Client: The target is a bacterial DNA-binding protein of the MmcQ/YjbR family. Where does my antibody Fv sit on it?

Target sequence: MSNKIIDDVRAWGLTLPGAHLKSPWPEHSDLAVNDKTFAYLSTGDAFRMSVKLRFTSEVALDLPFATPTAYGLGKSGWVTFEPEDRSIPDLKQLREWVEESYRAQAPKKLVKELDARD

Starting Fv: VH: QVQLVQSGAEVKKPGASVKVSCKASGYTFTDYLMHWVRQAPGQGLEWMGYINPGDGRTKYAQNFQDRVTMTRDTSISTAYMELSRLRSDDTAVYYCARMPVDFDKMTGRVYWGQGTTVTVSS VL: DIVMSQSPSSLSASVGDRVTITCKSSQSIYMRMLSIYLLAWYQQKPGKSPKLLIYWANKLASGVPDRFSGSGSGTDFTLTISSLQPEDFATYYCQQQYDGFTFGQGTKLEIK

Modelled complex:
Amino acid sequence: MSNKIIDDVRAWGLTLPGAHLKSPWPEHSDLAVNDKTFAYLSTGDAFRMSVKLRFTSEVALDLPFATPTAYGLGKSGWVTFEPEDRSIPDLKQLREWVEESYRAQAPKKLVKELDARD
Amino acid sequence: QVQLVQSGAEVKKPGASVKVSCKASGYTFTDYLMHWVRQAPGQGLEWMGYINPGDGRTKYAQNFQDRVTMTRDTSISTAYMELSRLRSDDTAVYYCARMPVDFDKMTGRVYWGQGTTVTVSS
Amino acid sequence: DIVMSQSPSSLSASVGDRVTITCKSSQSIYMRMLSIYLLAWYQQKPGKSPKLLIYWANKLASGVPDRFSGSGSGTDFTLTISSLQPEDFATYYCQQQYDGFTFGQGTKLEIK
Repeated sequence: MSNKIIDDVRAWGLTLPGAHLKSPWPEHSDLAVNDKTFAYLSTGDAFRMSVKLRFTSEVALDLPFATPTAYGLGKSGWVTFEPEDRSIPDLKQLREWVEESYRAQAPKKLVKELDARD
Repeated sequence: QVQLVQSGAEVKKPGASVKVSCKASGYTFTDYLMHWVRQAPGQGLEWMGYINPGDGRTKYAQNFQDRVTMTRDTSISTAYMELSRLRSDDTAVYYCARMPVDFDKMTGRVYWGQGTTVTVSS
Repeated sequence: DIVMSQSPSSLSASVGDRVTITCKSSQSIYMRMLSIYLLAWYQQKPGKSPKLLIYWANKLASGVPDRFSGSGSGTDFTLTISSLQPEDFATYYCQQQYDGFTFGQGTKLEIK
């Protein structure tokens, strides 16, 4: 069983310029741009999302279900969110974090395309 | 081709400082953490810390926390490690290394500098 | 810092032997995001930089013979060489990559 909120985030993330799915393992269906992952999203029932937050990581890490991402990635701004179902942030907040991560990972050309959408 | 080229050997007296450089080429310098690892003669590998060259953020091993400073100059793709208040047991070969942080490529590759011998003797 | 404890410190073996080296972390090094253990094994010969053998506890690095294998979970990990060859006499290190990138103290594998 997949998590419906994660599925909504994944579907929305695919609308960003040049976004595509990346599955380095059978259990992974992550969001990438130019083959560079910008959101690691769980495929099971539990919500788990990791994104790169250049600007908002400090504020995000105040949340009880947010931790710096392992493997040295936390020092690069990556944050892992593992809320229980009742604590999952609303979809607007999730999209804002995913977009911040997209902007950190995407080529400048594609970020300009996103900006042009208004 | 990824290449890490370190500065030459150093001889220091106890109490001095040493600064080792590591020039990176063949990849985007700011995309990967740069690690520093040392090895005393006949001893094991000792992780000292890393720097994120993109923003200069660092993490140091506890044993080095108060003596090590890692910096970089992105204009010349060069990382630096400075160790202060040197003791004789700081005699070692010091390596820079790029370890696999980028999951997107899944290469399982580690790139090492050639090593810099630092000798601390009175 | 996460402490990595290797056993044994040294080992004597003959060509053709099966050898195992163990490594224990002071805490879990499981990365849930990728469903992997952030544990690597390195081989080092005198005067040379270390060579990556195994990453993510059980993945064989490029160009490494399949007589090398890695296993383990939780905090306990094992490097196995199924049939020791003359070129395998070296020092072996485990390394955790979860928080910091600390090494075990090493295991010297010598010819008997």

Consultant: It covers loop residues including Trp25 and Tyr71, strand residues including Lys22, Asp30 and Tyr40, and helical Lys75 and Ser76. Antibody residues carry a VH or VL label, and unlabelled ones are the target's. Numbering is sequential along each chain. Every structure and outcome here is computed, and none rests on a binding measurement.

Client: What does the first round, VH p.Arg57Ser + p.Phe103Leu, do?

Consultant: Predicted affinity rises, making this the current lead. In CDR-H2, VH Arg57 only grazes the target, whereas serine hydrogen-bonds to the Lys75 backbone. In CDR-H3, VH Leu103 keeps phenylalanine's contact with Tyr71 but not with Leu73. The new bond may help, though neither change is tested alone.

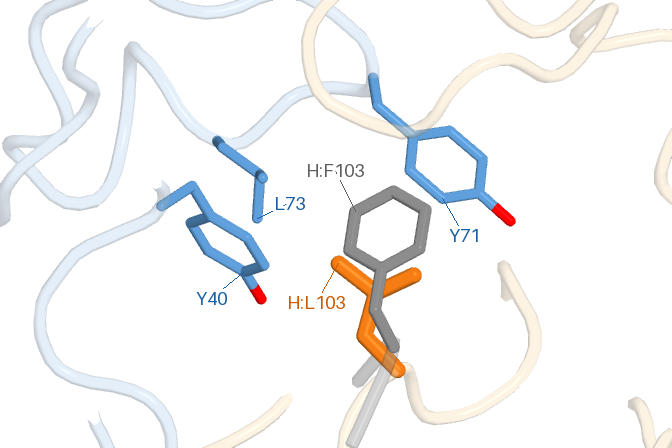
VH p.Phe103Leu near Tyr40, Tyr71 and Leu73, with the old side chain gray, the new one orange and target residues blue. Throughout, dashed lines are the polar contacts of just the one model drawn; the text follows the consensus of the predictions, so the two can differ.

Client: And VH p.Lys59Leu + p.Leu103Phe?

Consultant: The pair comes out far behind in the prediction, with no reliable binding pose. In the lead, VH Lys59 brushes Lys75 and VH Leu103 rests on Tyr71. The starting design accommodates phenylalanine, so suspicion falls on replacing the lysine, or on the combination.

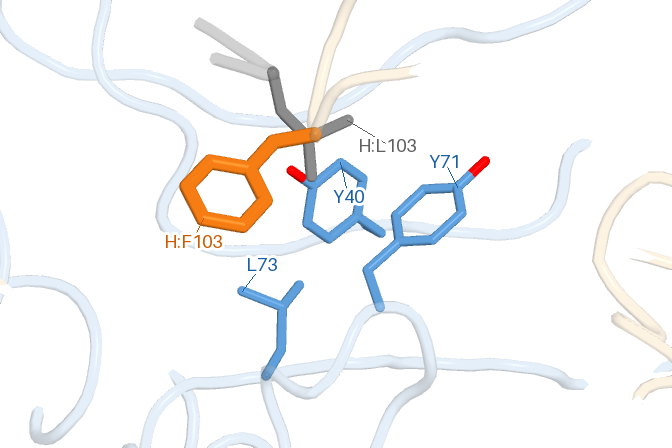
VH p.Leu103Phe beside Tyr40, Tyr71 and Leu73.

Client: What about VH p.Leu103Asp?

Consultant: The predicted effect is negative. Aspartate trades packing on Tyr71 for contact and a hydrogen bond with Tyr40, while neighboring VH Asp104 loses its Lys22 salt bridge and a bond to Thr37. A hydrophobic side chain seems better suited here, and leucine stays.

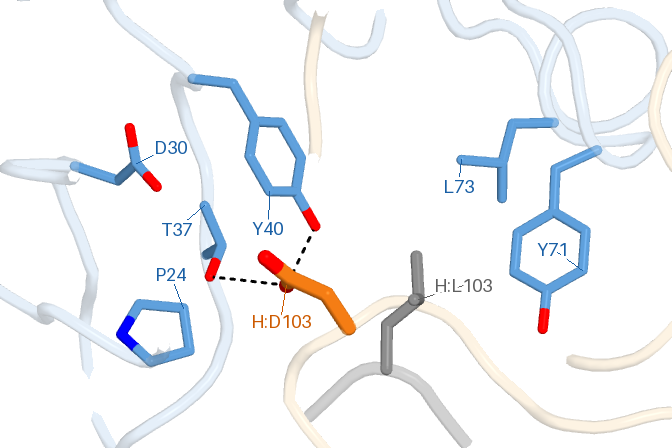
VH p.Leu103Asp with Thr37, Tyr40 and Tyr71.

Client: How does VL p.Met31Val + p.Phe101Tyr fare?

Consultant: Predicted affinity falls steeply, and the Fv cannot be placed with confidence. Both original residues lie against the Tyr71 loop in the starting design. A shorter, branched side chain or an added hydroxyl could spoil that fit, but their effects cannot be separated.

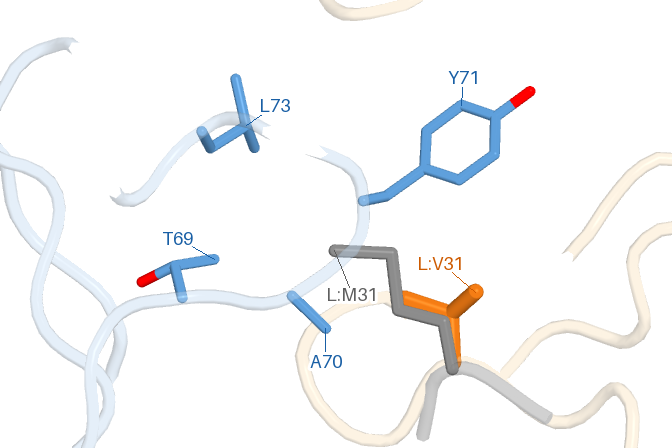
VL p.Met31Val near Thr69, Ala70 and Tyr71.

Client: What happens with VH p.Asp104Tyr?

Consultant: It comes out ahead in the prediction and becomes the current lead. Aspartate's salt bridge to Lys22 and hydrogen bonds to Thr37 give way to a ring that packs against Pro24, Trp25, His28, Asp30 and Tyr40, with hydrogen bonds to His28 and Asp30. The pose shifts, and VH Asp55 gains a bond to Ser76. Covering this largely aromatic patch probably outweighs the lost charge pair.

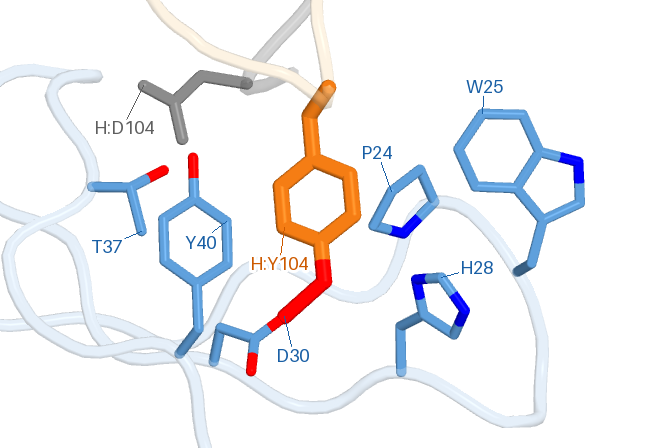
VH p.Asp104Tyr among Pro24, Trp25, His28, Asp30 and Tyr40, with the old binder laid onto the new pose.

Client: And VL p.Lys59Arg?

Consultant: Predicted affinity is essentially unchanged, so lysine stays. Both side chains lean on Trp25. Arginine adds a salt bridge to Glu27, perhaps worth little because water competes for both charges.

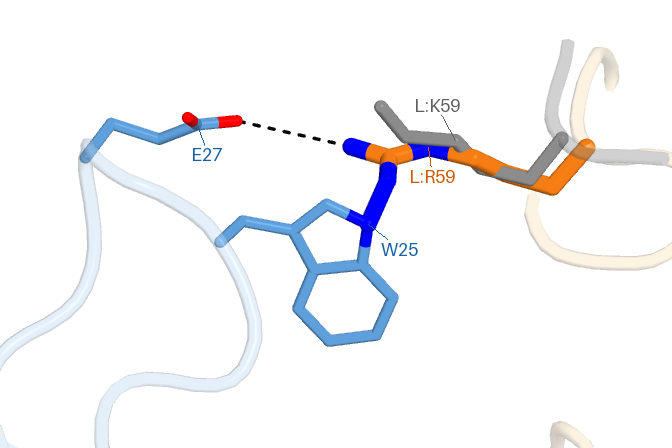
VL p.Lys59Arg beside Trp25 and Glu27.

Client: What of VL p.Leu34Tyr + p.Trp56Phe?

Consultant: The predicted effect is strongly negative, leaving no trustworthy pose. In the lead, VL Leu34 fits against His28 and Tyr40, and VL Trp56 against Trp25. Enlarging the first might crowd the site, and shrinking the second might cost packing; either could be responsible.

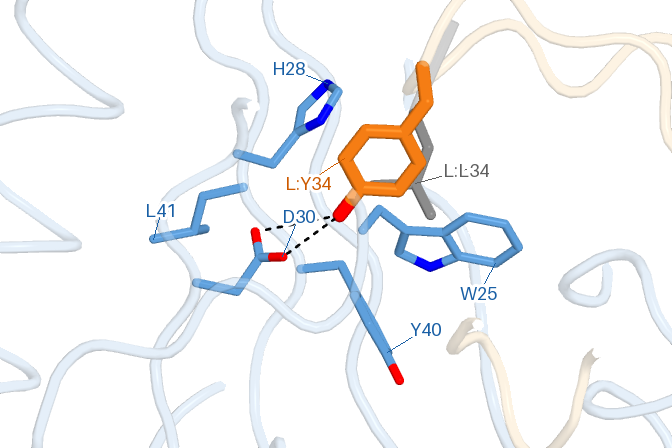
VL p.Leu34Tyr near Trp25, His28 and Tyr40.

Client: How does the round with VL p.Gln97Trp go?

Consultant: Predicted affinity rises, and this is now the current lead. Both residues touch Tyr71 from CDR-L3, but with tryptophan, VH Met99 also reaches Tyr71, VL Met31 meets Ala70 and VL Met33 meets Thr69. Closer packing around this loop apparently repays the loss of hydrogen bonds from VH Asp102 to Thr37 and from VH Tyr104 to His28.

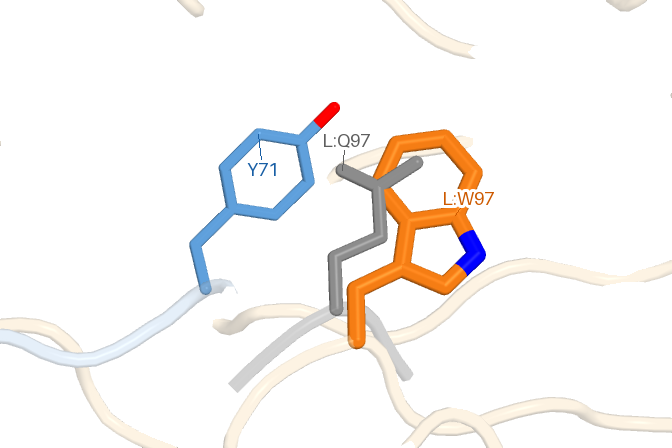
VL p.Gln97Trp beside Tyr71.

Client: And VL p.Trp97Thr at the same position?

Consultant: It comes out behind in the prediction. Threonine still touches Tyr71, but those methionine contacts vanish while the bonds to Thr37 return. That reversal supports the idea that packing on the loop matters more, and tryptophan stays.

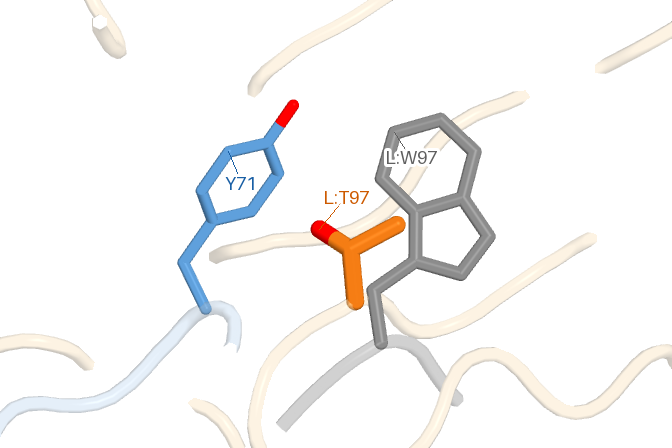
VL p.Trp97Thr next to Tyr71.

Client: What follows from VH p.Pro100Gln + p.Tyr104Lys?

Consultant: Predicted affinity falls sharply, and no dependable pose emerges. In the lead, the VH Pro100 backbone hydrogen-bonds to Tyr71, and VH Tyr104 covers the patch beside Lys22. Glutamine may loosen the loop, while lysine removes the ring and could repel Lys22. Their shares are unknown.

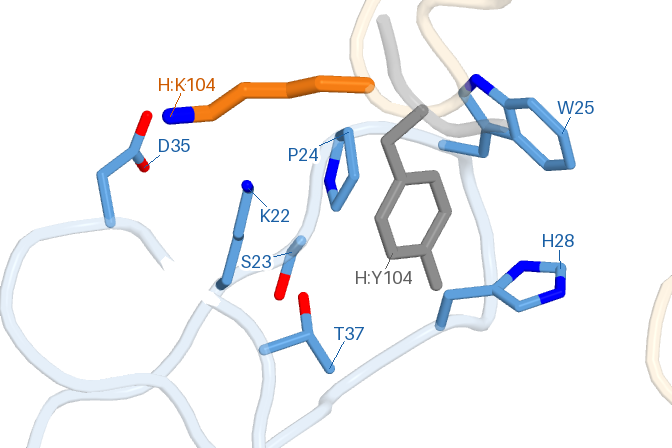
VH p.Tyr104Lys near Lys22, Pro24 and Trp25, with the variant laid onto the earlier pose.

Client: How about VH p.Leu33Tyr + p.Asp102Glu?

Consultant: This pair lands far behind in the prediction, its placement uncertain. In the lead, VH Leu33 touches Tyr71 and VH Asp102 forms a salt bridge with Lys22. Glutamate preserves the charge, so extra size at either position is a plausible cause.

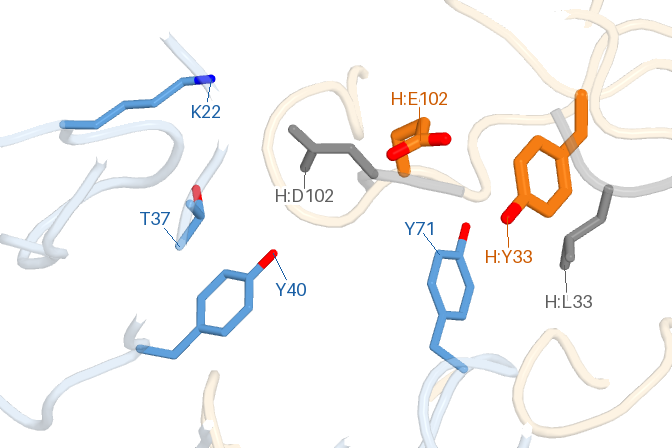
VH p.Leu33Tyr + p.Asp102Glu with Lys22, Thr37, Tyr40 and Tyr71.

Client: And VH p.Pro100Asp alone?

Consultant: The predicted effect is strongly negative, with no credible pose. Since the bond to Tyr71 uses the backbone, aspartate could in principle keep it. Proline's rigidity may be what positions that backbone, or a charge may be unwelcome there.

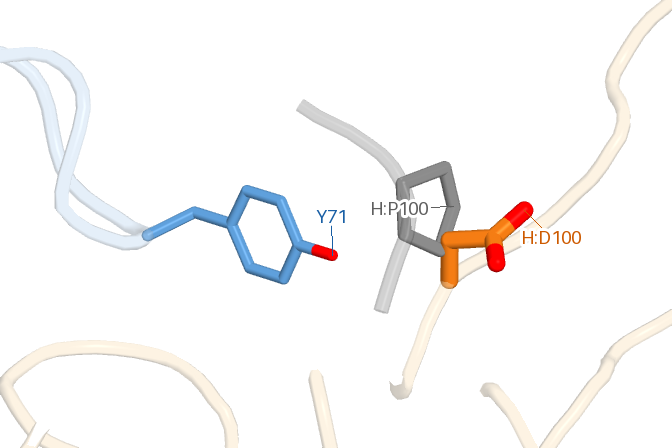
VH p.Pro100Asp beside Tyr71, with the variant laid onto the earlier pose.

Client: What does VL p.Trp97Tyr give?

Consultant: A large fall in predicted affinity. Tyrosine still contacts Tyr71, and VH Tyr104 regains its His28 bond, but VL Phe101 loses Tyr71, and VL Leu34 and VL Ile36 lose Trp25. Being aromatic seems insufficient, though the contacts do not fully explain why tyrosine costs more than threonine.

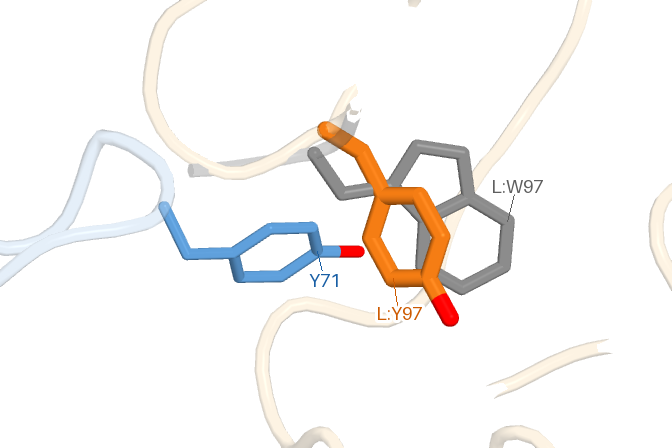
VL p.Trp97Tyr alongside Tyr71.

Client: And VH p.Asp55Gln?

Consultant: It comes out behind in the prediction. Glutamine keeps aspartate's hydrogen bond to Ser76, but VH Ser57 loses its own bond to Ser76 and its contact with Lys75. The longer, neutral side chain may disturb the seating of CDR-H2.

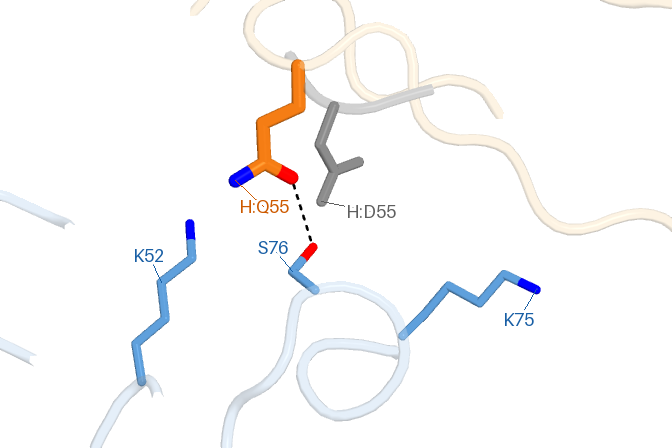
VH p.Asp55Gln near Lys52, Lys75 and Ser76.

Client: What about VL p.Leu34Gln + p.Leu38His?

Consultant: Predicted affinity falls a long way, and the pose is unresolved. In the lead, VL Leu34 nestles against Trp25 and Tyr40, while VL Leu38 only skims Ala70 and Tyr71. Polar replacements probably suit these surfaces poorly, but neither is isolated.

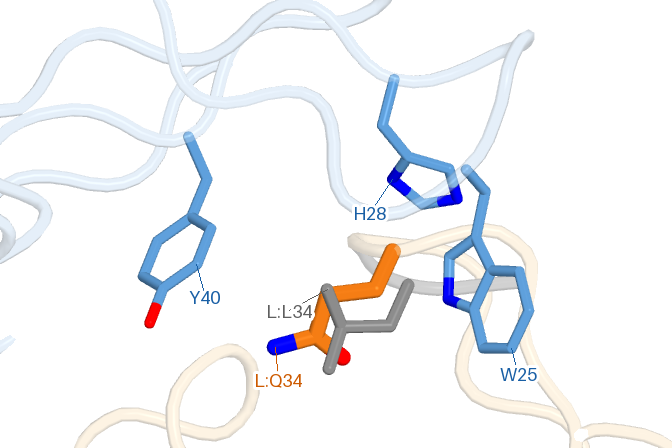
VL p.Leu34Gln with Trp25, His28 and Tyr40.

Client: How does VH p.Ser57Asp do?

Consultant: Its predicted effect is strongly negative, with no convincing pose. Serine touches Lys75 and hydrogen-bonds to Ser76. An acid near lysine might look attractive, so the contacts leave this unexplained; repulsion from nearby VH Asp55 is one possibility.

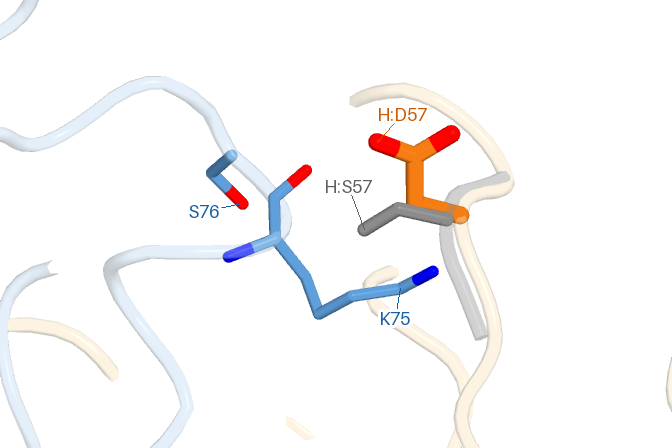
VH p.Ser57Asp beside Lys75 and Ser76.

Client: Which design ranks highest overall?

Consultant: The one carrying VH p.Arg57Ser + p.Phe103Leu + p.Asp104Tyr and VL p.Gln97Trp. It comes out far ahead of the start in the prediction, with a confidently modelled interface.

Its sequence: VH: QVQLVQSGAEVKKPGASVKVSCKASGYTFTDYLMHWVRQAPGQGLEWMGYINPGDGSTKYAQNFQDRVTMTRDTSISTAYMELSRLRSDDTAVYYCARMPVDLYKMTGRVYWGQGTTVTVSS VL: DIVMSQSPSSLSASVGDRVTITCKSSQSIYMRMLSIYLLAWYQQKPGKSPKLLIYWANKLASGVPDRFSGSGSGTDFTLTISSLQPEDFATYYCQQWYDGFTFGQGTKLEIK

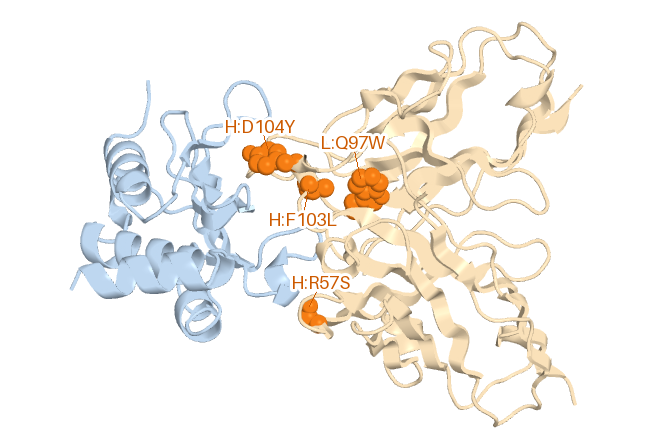
The whole final complex, with the target pale blue, the binder pale orange and side chains that differ from the start as orange spheres.

Client: So what does this target want from a binder?

Consultant: The predictions favor hydrophobic packing around Tyr71, with tryptophan at VL 97, leucine at VH 103 and proline at VH 100. On the patch around Trp25 and Tyr40 they favor tyrosine at VH 104, which both packs and hydrogen-bonds to Asp30. VL Leu34 and VL Trp56 flank it, though they are varied only in paired changes. By Lys75 and Ser76, short polar side chains are preferred: aspartate at VH 55 and neutral serine at VH 57.

They argue against aspartate at VH 57, 100 or 103, against smaller residues at VL 97, and generally against trading packing on the target's aromatic rings for extra polar contacts.